# Fitting a nanobody to a bacterial CRM domain

The surface this nanobody covers belongs to a bacterial CRM domain-containing protein. It runs across two helices, the start of a strand and the neighboring loops, mixing acidic side chains with small nonpolar patches and exposed backbone. Every structure and outcome described here is computed rather than measured.

Target sequence: MKPAQRAYLRRLAHPLPVTVMIGKNGLTEGILAKIEQELNAHELIKVRFLDHKDMKQSLTETIVSETGADLVAIIGHTAILFRQHADPTQRKIQV

Starting nanobody: EVQLLESGGGLVQPGGSLRLSCAASGFTSSAGQSYWVRQAPGKGPEWVSTIYRFTGFTYYADSVKGRFTISRDNSKNTLYLQMNSLRAEDTAVYYCAKRVNDAYGQRKDYRGQGTLVTVSS

Co-folded model of the target and the binder:
Amino acid sequence: MKPAQRAYLRRLAHPLPVTVMIGKNGLTEGILAKIEQELNAHELIKVRFLDHKDMKQSLTETIVSETGADLVAIIGHTAILFRQHADPTQRKIQV
Amino acid sequence: EVQLLESGGGLVQPGGSLRLSCAASGFTSSAGQSYWVRQAPGKGPEWVSTIYRFTGFTYYADSVKGRFTISRDNSKNTLYLQMNSLRAEDTAVYYCAKRVNDAYGQRKDYRGQGTLVTVSS
């Protein structure tokens, strides 16, 4: 992902709500399914870590590898993720 | 070490059926998206279908919806495409593909060698 694309997506994500929260149970299969569902529906999503920040980097690396999403940024305790819809005709965000 | 191997292509008459298989090996997980792309002679690649790991959601190009079914068998690391009611315009080389992102967000796209499907007019 080019720096300009990342900057654009970060600006686009600024007003978006957090739709997935990761608590003390970490990355369950249910949480990964929720992330996948949100990526399919919105392409650009925010995932918030409710636990210690020392785990957010490793958990984000797992999310990226497991879901195939791009990491846009980590801001505070929130990871911004992007994955275009599989169907080119249903893509809402052009990068 | 990472390999995607397609099989099941061939010559079939219009209205017929074929089942394509794609064996995956060398991947550390079954994560990411698995999909089929086809390329007809003289044309660019066309996305056909995608299946997602955690939800199991499937998506199809309008040109194949209702006729093709994507599925996978995680125990065999195998992706399938069941093609029914085949038409001459379905003639193409069919590639299975897999998109995986590493921990640094770099996309890795893998594609097999392809299997030829010919639907006689």

Numbering is sequential along each chain and follows no antibody scheme. At the start, the binder's CDR2 loop lies over target Glu36 and Asn40, while CDR1 meets target Glu66 and CDR3 reaches target Gly68, Ala69 and Asp70. Each step edits the parent, meaning the best binder so far, and is judged against it.

## Step 1

Changing Asn101 to Leu and Gly105 to Gln, both in CDR3, is predicted to impair binding. Asn101 hydrogen-bonds to target Asp70 and the backbone of Gly68 and Ala69. Leucine packs in the same area but cannot form those bonds. Gln105 adds a backbone hydrogen bond with target Met1. The lost polar contacts are a plausible cause, although the edits are not separated. The parent stays.

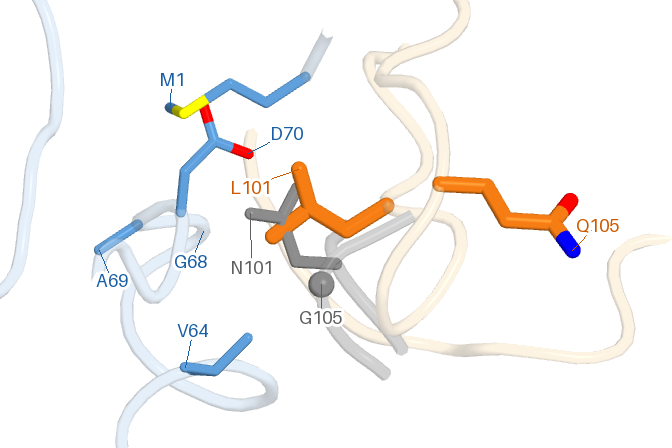
Asn101 to Leu and Gly105 to Gln near target Met1, Gly68, Ala69 and Asp70, with old side chains gray, new ones orange and target residues blue. Dashes in these pictures mark polar contacts in a single prediction; the text follows the consensus of the predictions, so the two can differ.

## Step 2

Tyr59 to His, in CDR2, is expected to reduce affinity. Histidine still rests against target His85 and trades packing on Asn40 for a hydrogen bond. Elsewhere, binder Tyr52 loses contact with target Ala86, and binder Asn101 with target Val64. The new bond apparently does not repay the lost packing, and tyrosine remains.

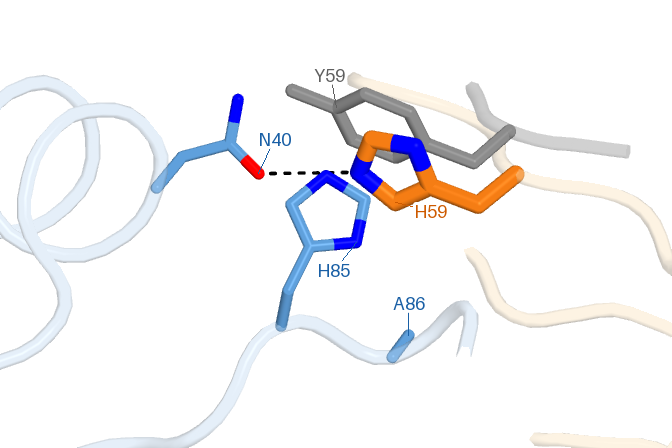
Tyr59 to His beside target Asn40, His85 and Ala86.

## Step 3

Arg53 to Gly, also in CDR2, gives a predicted loss. The salt bridge to target Glu66 disappears and the binder shifts. Its Ala31 and Phe57 find new contacts, but Tyr52 and Phe54 lose some, including a backbone hydrogen bond to target Glu36. Glycine's flexibility may unsettle the loop. Arginine is retained.

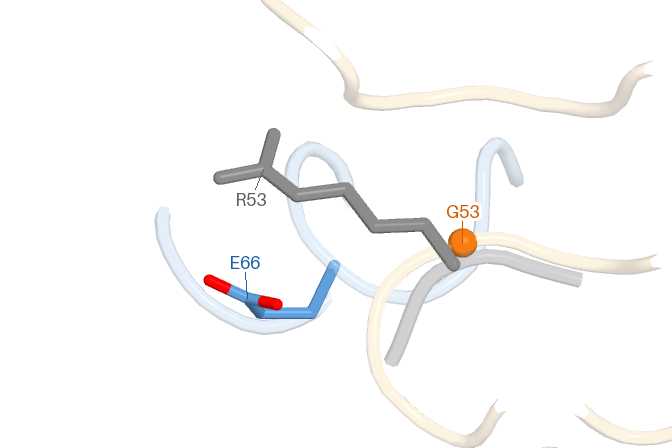
Arg53 to Gly near target Glu66, with the old binder laid onto the new pose.

## Step 4

Together, Phe54 to Tyr in CDR2 and Ala103 to Ile in CDR3 are predicted to improve binding. Tyrosine keeps the ring's packing on target Leu32, Ala33, Glu36 and Glu66, and adds a hydrogen bond to Glu66. Where alanine only grazes target Glu61, the larger isoleucine settles against Gln57, Thr60, Glu61, Val64 and Leu71, probably burying nonpolar surface.

The gain comes despite the loss of binder Arg53's salt bridge. Neither edit can take sole credit, and both enter the new parent.

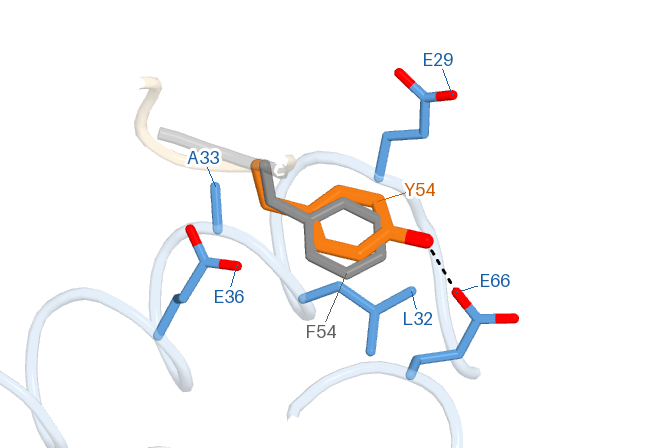
Phe54 to Tyr among target Glu29, Leu32, Ala33, Glu36 and Glu66.

## Step 5

Asp102 to Asn with Ile103 to Leu, in CDR3, leaves predicted binding about the same. Position 102 hardly reaches target Val64 either way. Leucine keeps only target Glu61 and Leu71 from isoleucine's patch, while binder Tyr59 gains packing on target Asn40. These changes may offset each other. Neither edit is kept.

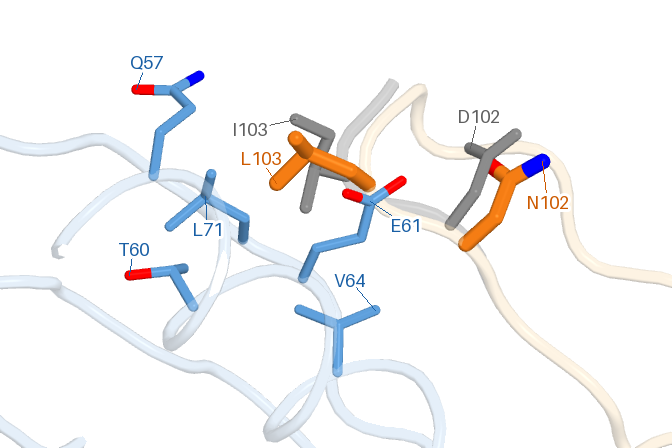
Ile103 to Leu and Asp102 to Asn near target Glu61, Val64 and Leu71.

## Step 6

The calculation is indifferent to Tyr104 to Ser, in CDR3. Tyrosine only skims target Arg6 and Gln57, and serine still skims Arg6. A large ring so loosely engaged probably contributes little. The parent is unchanged.

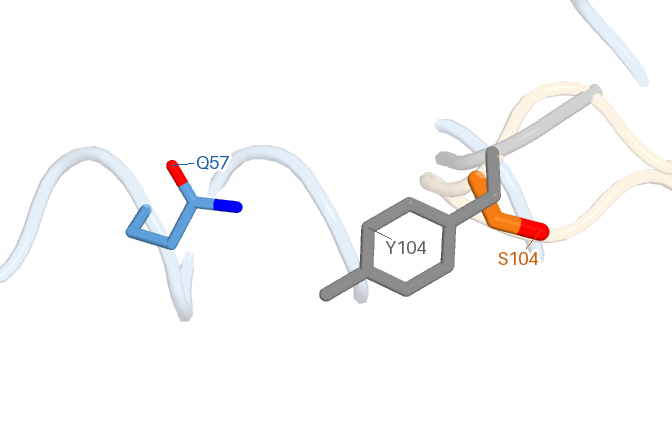
Tyr104 to Ser near target Gln57.

## Step 7

Thr55 to Ser, in CDR2, is expected to have little effect on affinity. Serine retains the hydroxyl and the hydrogen bonds to target Glu36, but loses packing on Gln37. Binder Phe57 takes up that contact and Tyr59 engages target Asn40, while binder Tyr52 stops packing on target Glu36. The methyl group seems dispensable, though threonine stays.

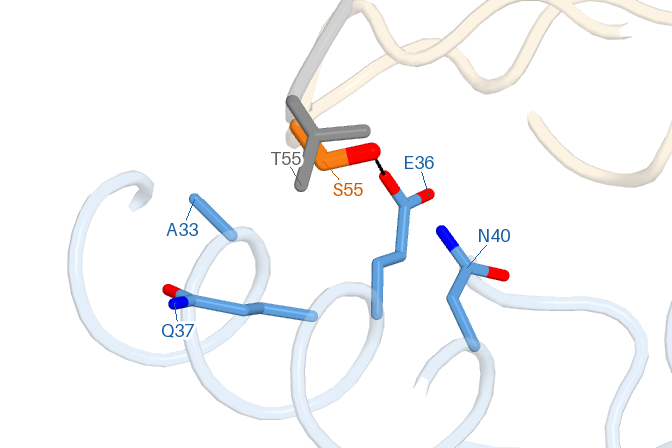
Thr55 to Ser beside target Ala33, Glu36, Gln37 and Asn40.

## Step 8

The pairing of Ala31 to Asn in CDR1 with Tyr54 to Val in CDR2 is disfavored by the calculation. Asn31 adds packing on target Ser65 and a hydrogen bond to its backbone. Valine touches the same residues as tyrosine, but the hydrogen bonds to target Glu36 and Glu66 vanish. Losing these and the broad ring may outweigh the gains, which include binder Arg53's restored salt bridge. Both edits are dropped.

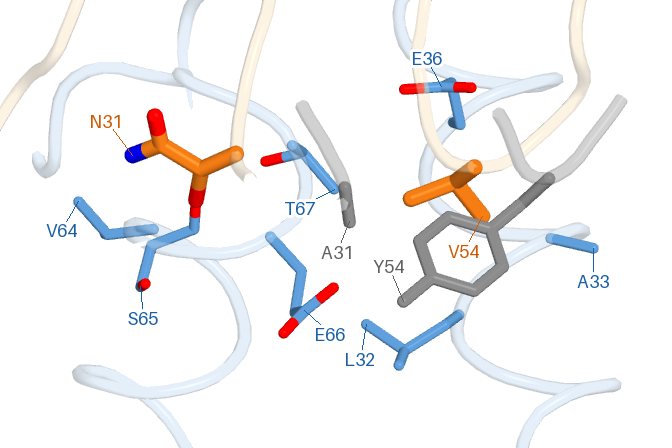
Tyr54 to Val and Ala31 to Asn near target Leu32, Glu36, Ser65 and Glu66.

## Step 9

Gln33 to Asp in CDR1 and Tyr52 to Ser in CDR2 bring a large predicted loss. The binder can no longer be placed reliably, so its new contacts are unknown. In the parent, Gln33 is peripheral, whereas Tyr52 spans target Glu36, Asn40, Arg83 and Ala86. Serine is probably too small for that role, though adding negative charge near an acidic surface could also hurt. The parent stands.

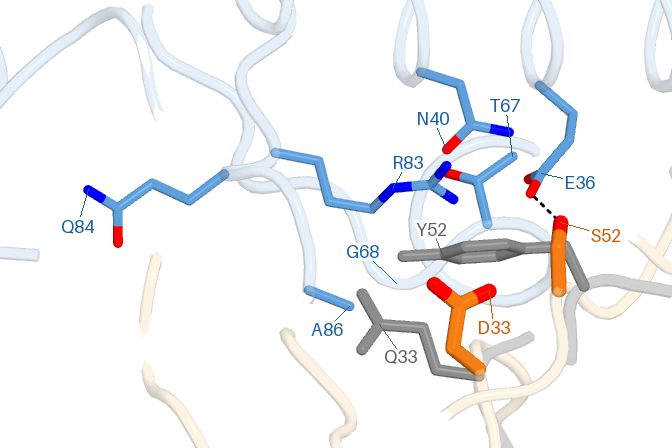
Tyr52 to Ser and Gln33 to Asp with target Glu36, Asn40, Gly68, Arg83 and Ala86.

## Step 10

With Phe57 to Glu, in CDR2, predicted affinity is essentially unchanged. The ring's packing on target Asn40 gives way to a hydrogen bond with the same residue, apparently an even exchange. Phenylalanine stays.

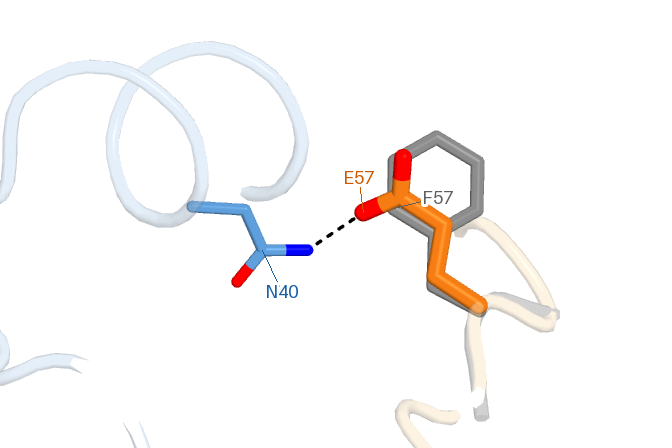
Phe57 to Glu beside target Asn40.

## Step 11

Asp102 to Thr, in CDR3, is expected to enhance affinity. Both side chains merely brush target Val64. Binder Tyr59 gains packing on target Asn40, and binder Asn101 gains packing on target Val64 while losing its bond to Gly68. Direct contacts at 102 do not explain the gain. Nor does charge removal seem sufficient, since asparagine brings no gain in step 5, albeit with a second edit. Branched threonine may help shape the loop, and it is carried forward.

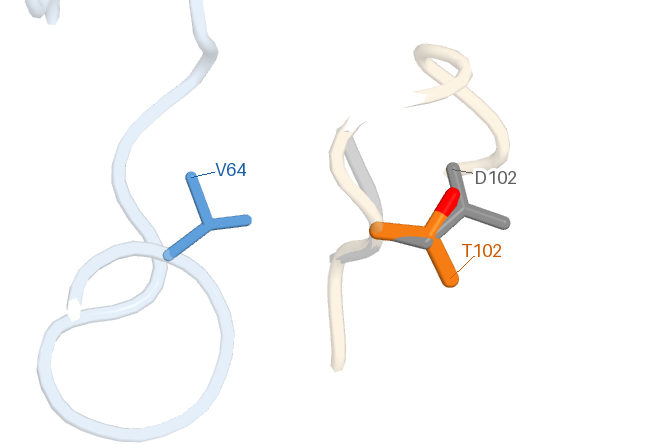
Asp102 to Thr near target Val64.

## Step 12

Asn101 to Asp plus Thr102 to Ile, in CDR3, is predicted to diminish binding sharply. Asp101 loses the hydrogen bonds to target Ala69 and Asp70 and lies against Ser65 instead. Ile102 makes no lasting contact, and binder Ile103 leaves target Thr60, Glu61 and Val64. New contacts from binder Arg107 do not compensate. Aspartate lacks asparagine's side-chain donor and may be repelled by target Asp70, although Ile102 could share the blame. Neither edit is kept.

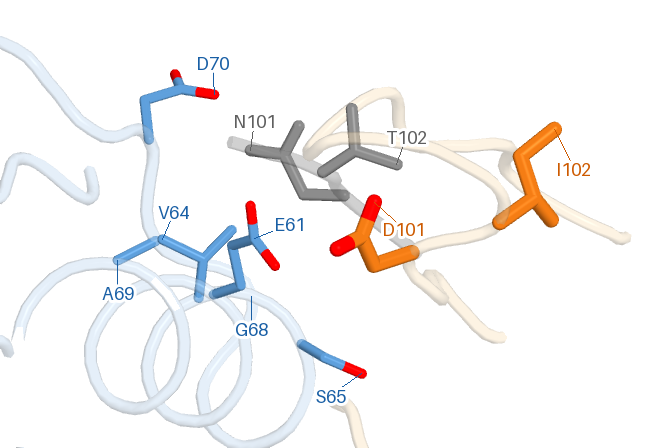
Asn101 to Asp and Thr102 to Ile near target Val64, Ser65, Ala69 and Asp70.

## Step 13

For Arg99 to Leu with Asn101 to Ile, both in CDR3, the predicted loss is large. No dependable binding arrangement emerges. Arg99 has no stable target contact in this parent, while Asn101 bonds to target Asp70 and the Ala69 backbone. That points toward the loss of the amide, without clearing the other edit. The parent stays.

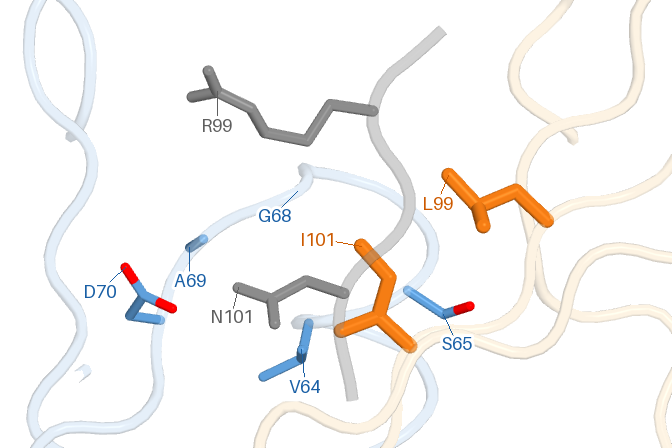
Asn101 to Ile and Arg99 to Leu with target Gly68, Ala69 and Asp70.

## Step 14

Phe57 to Glu, now on the parent carrying Thr102, leaves predicted binding level. Glutamate replaces a faint touch on target Asn40 with a hydrogen bond, while binder Thr55 loses packing on target Ala33. The edit is not adopted.

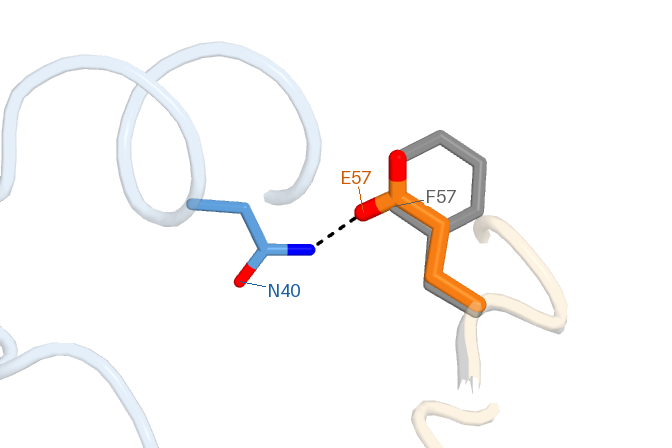
Phe57 to Glu next to target Asn40.

## Step 15

Gln33 to Val, in CDR1, is predicted to boost binding. Both residues make only glancing contact with target Thr67, Gly68 and Arg83, so the contacts offer no explanation. A compact, less flexible side chain might support the neighboring loops, but that is conjecture. Val33 joins the parent.

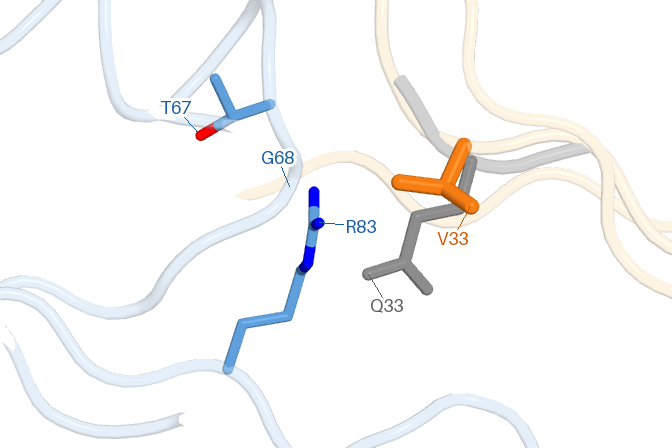
Gln33 to Val near target Thr67, Gly68 and Arg83.

## Step 16

On the Val33 parent, Phe57 to Glu again makes no appreciable difference to predicted affinity. The hydrogen bond to target Asn40 forms once more, and binder Arg53 loses a backbone bond to target Glu36. A new hydrogen bond may yield little when its partners could otherwise bond to water. Phenylalanine remains.

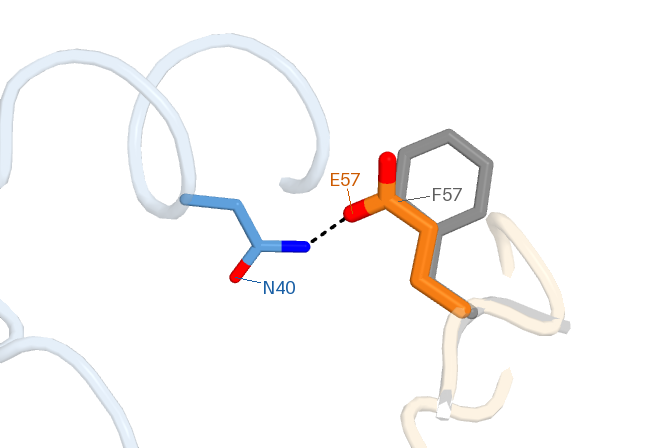
Phe57 to Glu alongside target Asn40.

## Step 17

Arg53 to Gly, repeated on the current parent, is expected to reduce affinity. Here arginine has no salt bridge to lose. Instead, its backbone hydrogen bond to target Glu36 fades to a marginal contact. Glycine has the same backbone bonding groups, so the cost may lie in loop shape or mobility. The edit is discarded.

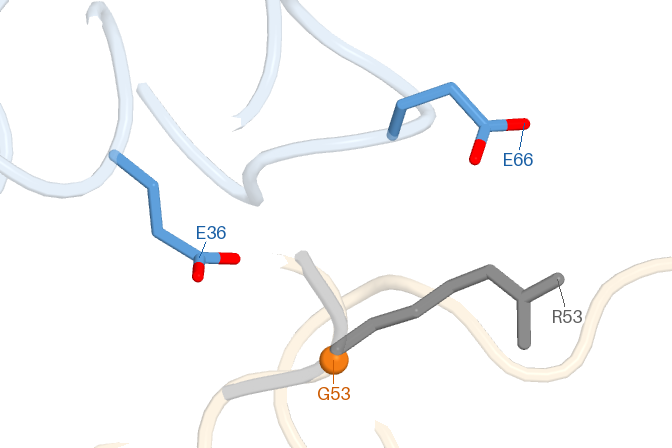
Arg53 to Gly near target Glu36 and Glu66.

## Step 18

Combining Arg53 to Gly in CDR2 with Arg99 to Glu in CDR3 is predicted to impair binding. This time Gly53 keeps the backbone bond to target Glu36. Glu99 loses arginine's bond to the target Gly68 backbone, while binder Arg107 engages that backbone and forms a salt bridge with target Asp70. Binder Tyr59 loses packing on target Asn40. Since Gly53 alone is already disfavored, the cost of Glu99 is uncertain. Both arginines stay.

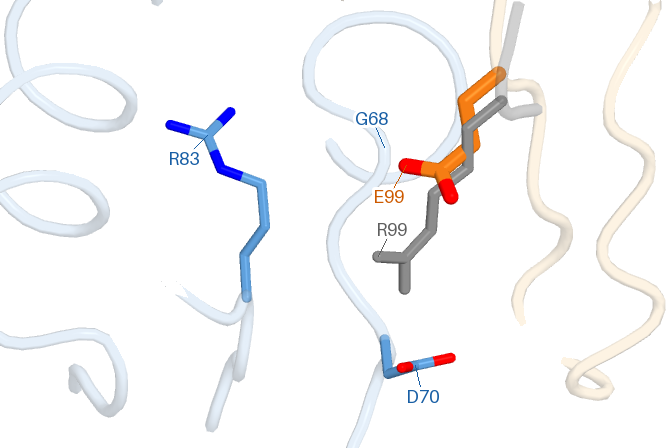
Arg99 to Glu near target Gly68, Asp70 and Arg83.

## Step 19

Thr55 to Asn in CDR2 with Asn101 to Phe in CDR3 is strongly disfavored by the calculation. The binder's position becomes too uncertain to assign contacts. In the parent, Thr55 bonds to target Glu36, and Asn101 to target Gly68, Ala69 and Asp70. A bulky ring probably disrupts the latter network, though Asn55 may contribute. Neither edit is kept.

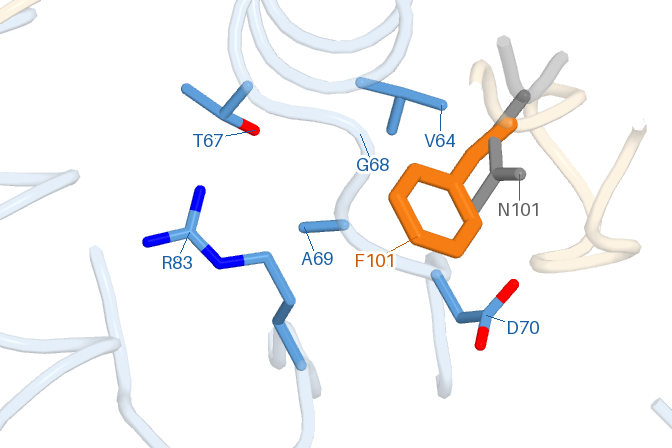
Asn101 to Phe near target Gly68, Ala69 and Asp70, with the variant laid onto the earlier design's pose.

## The resulting design

The best design carries Gln33 to Val, Phe54 to Tyr, Asp102 to Thr and Ala103 to Ile. It shows a large predicted gain over the start, and its interface is modelled with confidence.

Final sequence: EVQLLESGGGLVQPGGSLRLSCAASGFTSSAGVSYWVRQAPGKGPEWVSTIYRYTGFTYYADSVKGRFTISRDNSKNTLYLQMNSLRAEDTAVYYCAKRVNTIYGQRKDYRGQGTLVTVSS

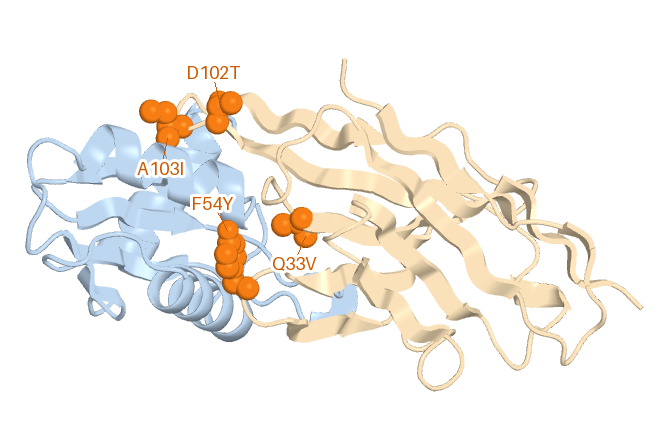
The whole final complex, with the target pale blue, the binder pale orange and side chains that differ from the start as orange spheres.

## What this target wants from a binder

The predictions favor an aromatic CDR2 that also makes hydrogen bonds. Binder Tyr52 spans target Glu36, Asn40, Arg83 and Ala86. Binder Tyr54 lies along the helix bearing target Leu32 and Ala33 and bonds to Glu66, while binder Tyr59 covers target Asn40, His85 and Ala86. A small hydroxyl side chain at binder position 55 suits target Glu36. The binder's framework Trp47, never edited, rests on target Ala86, Asp87 and Pro88.

In CDR3, they favor Asn101, whose small neutral amide suits target Gly68, Ala69 and Asp70, and a branched nonpolar residue at 103 against target Glu61 and Leu71. Binder Val33 and Thr102 each improve predicted binding with almost no direct contact, whereas positions 57 and 104 tolerate the replacements tried.

The predictions argue against glycine at binder position 53 and histidine at 59. They also disfavor designs with small residues at 52 or 54, or nonpolar or acidic residues at 101, although that evidence comes entirely from paired edits.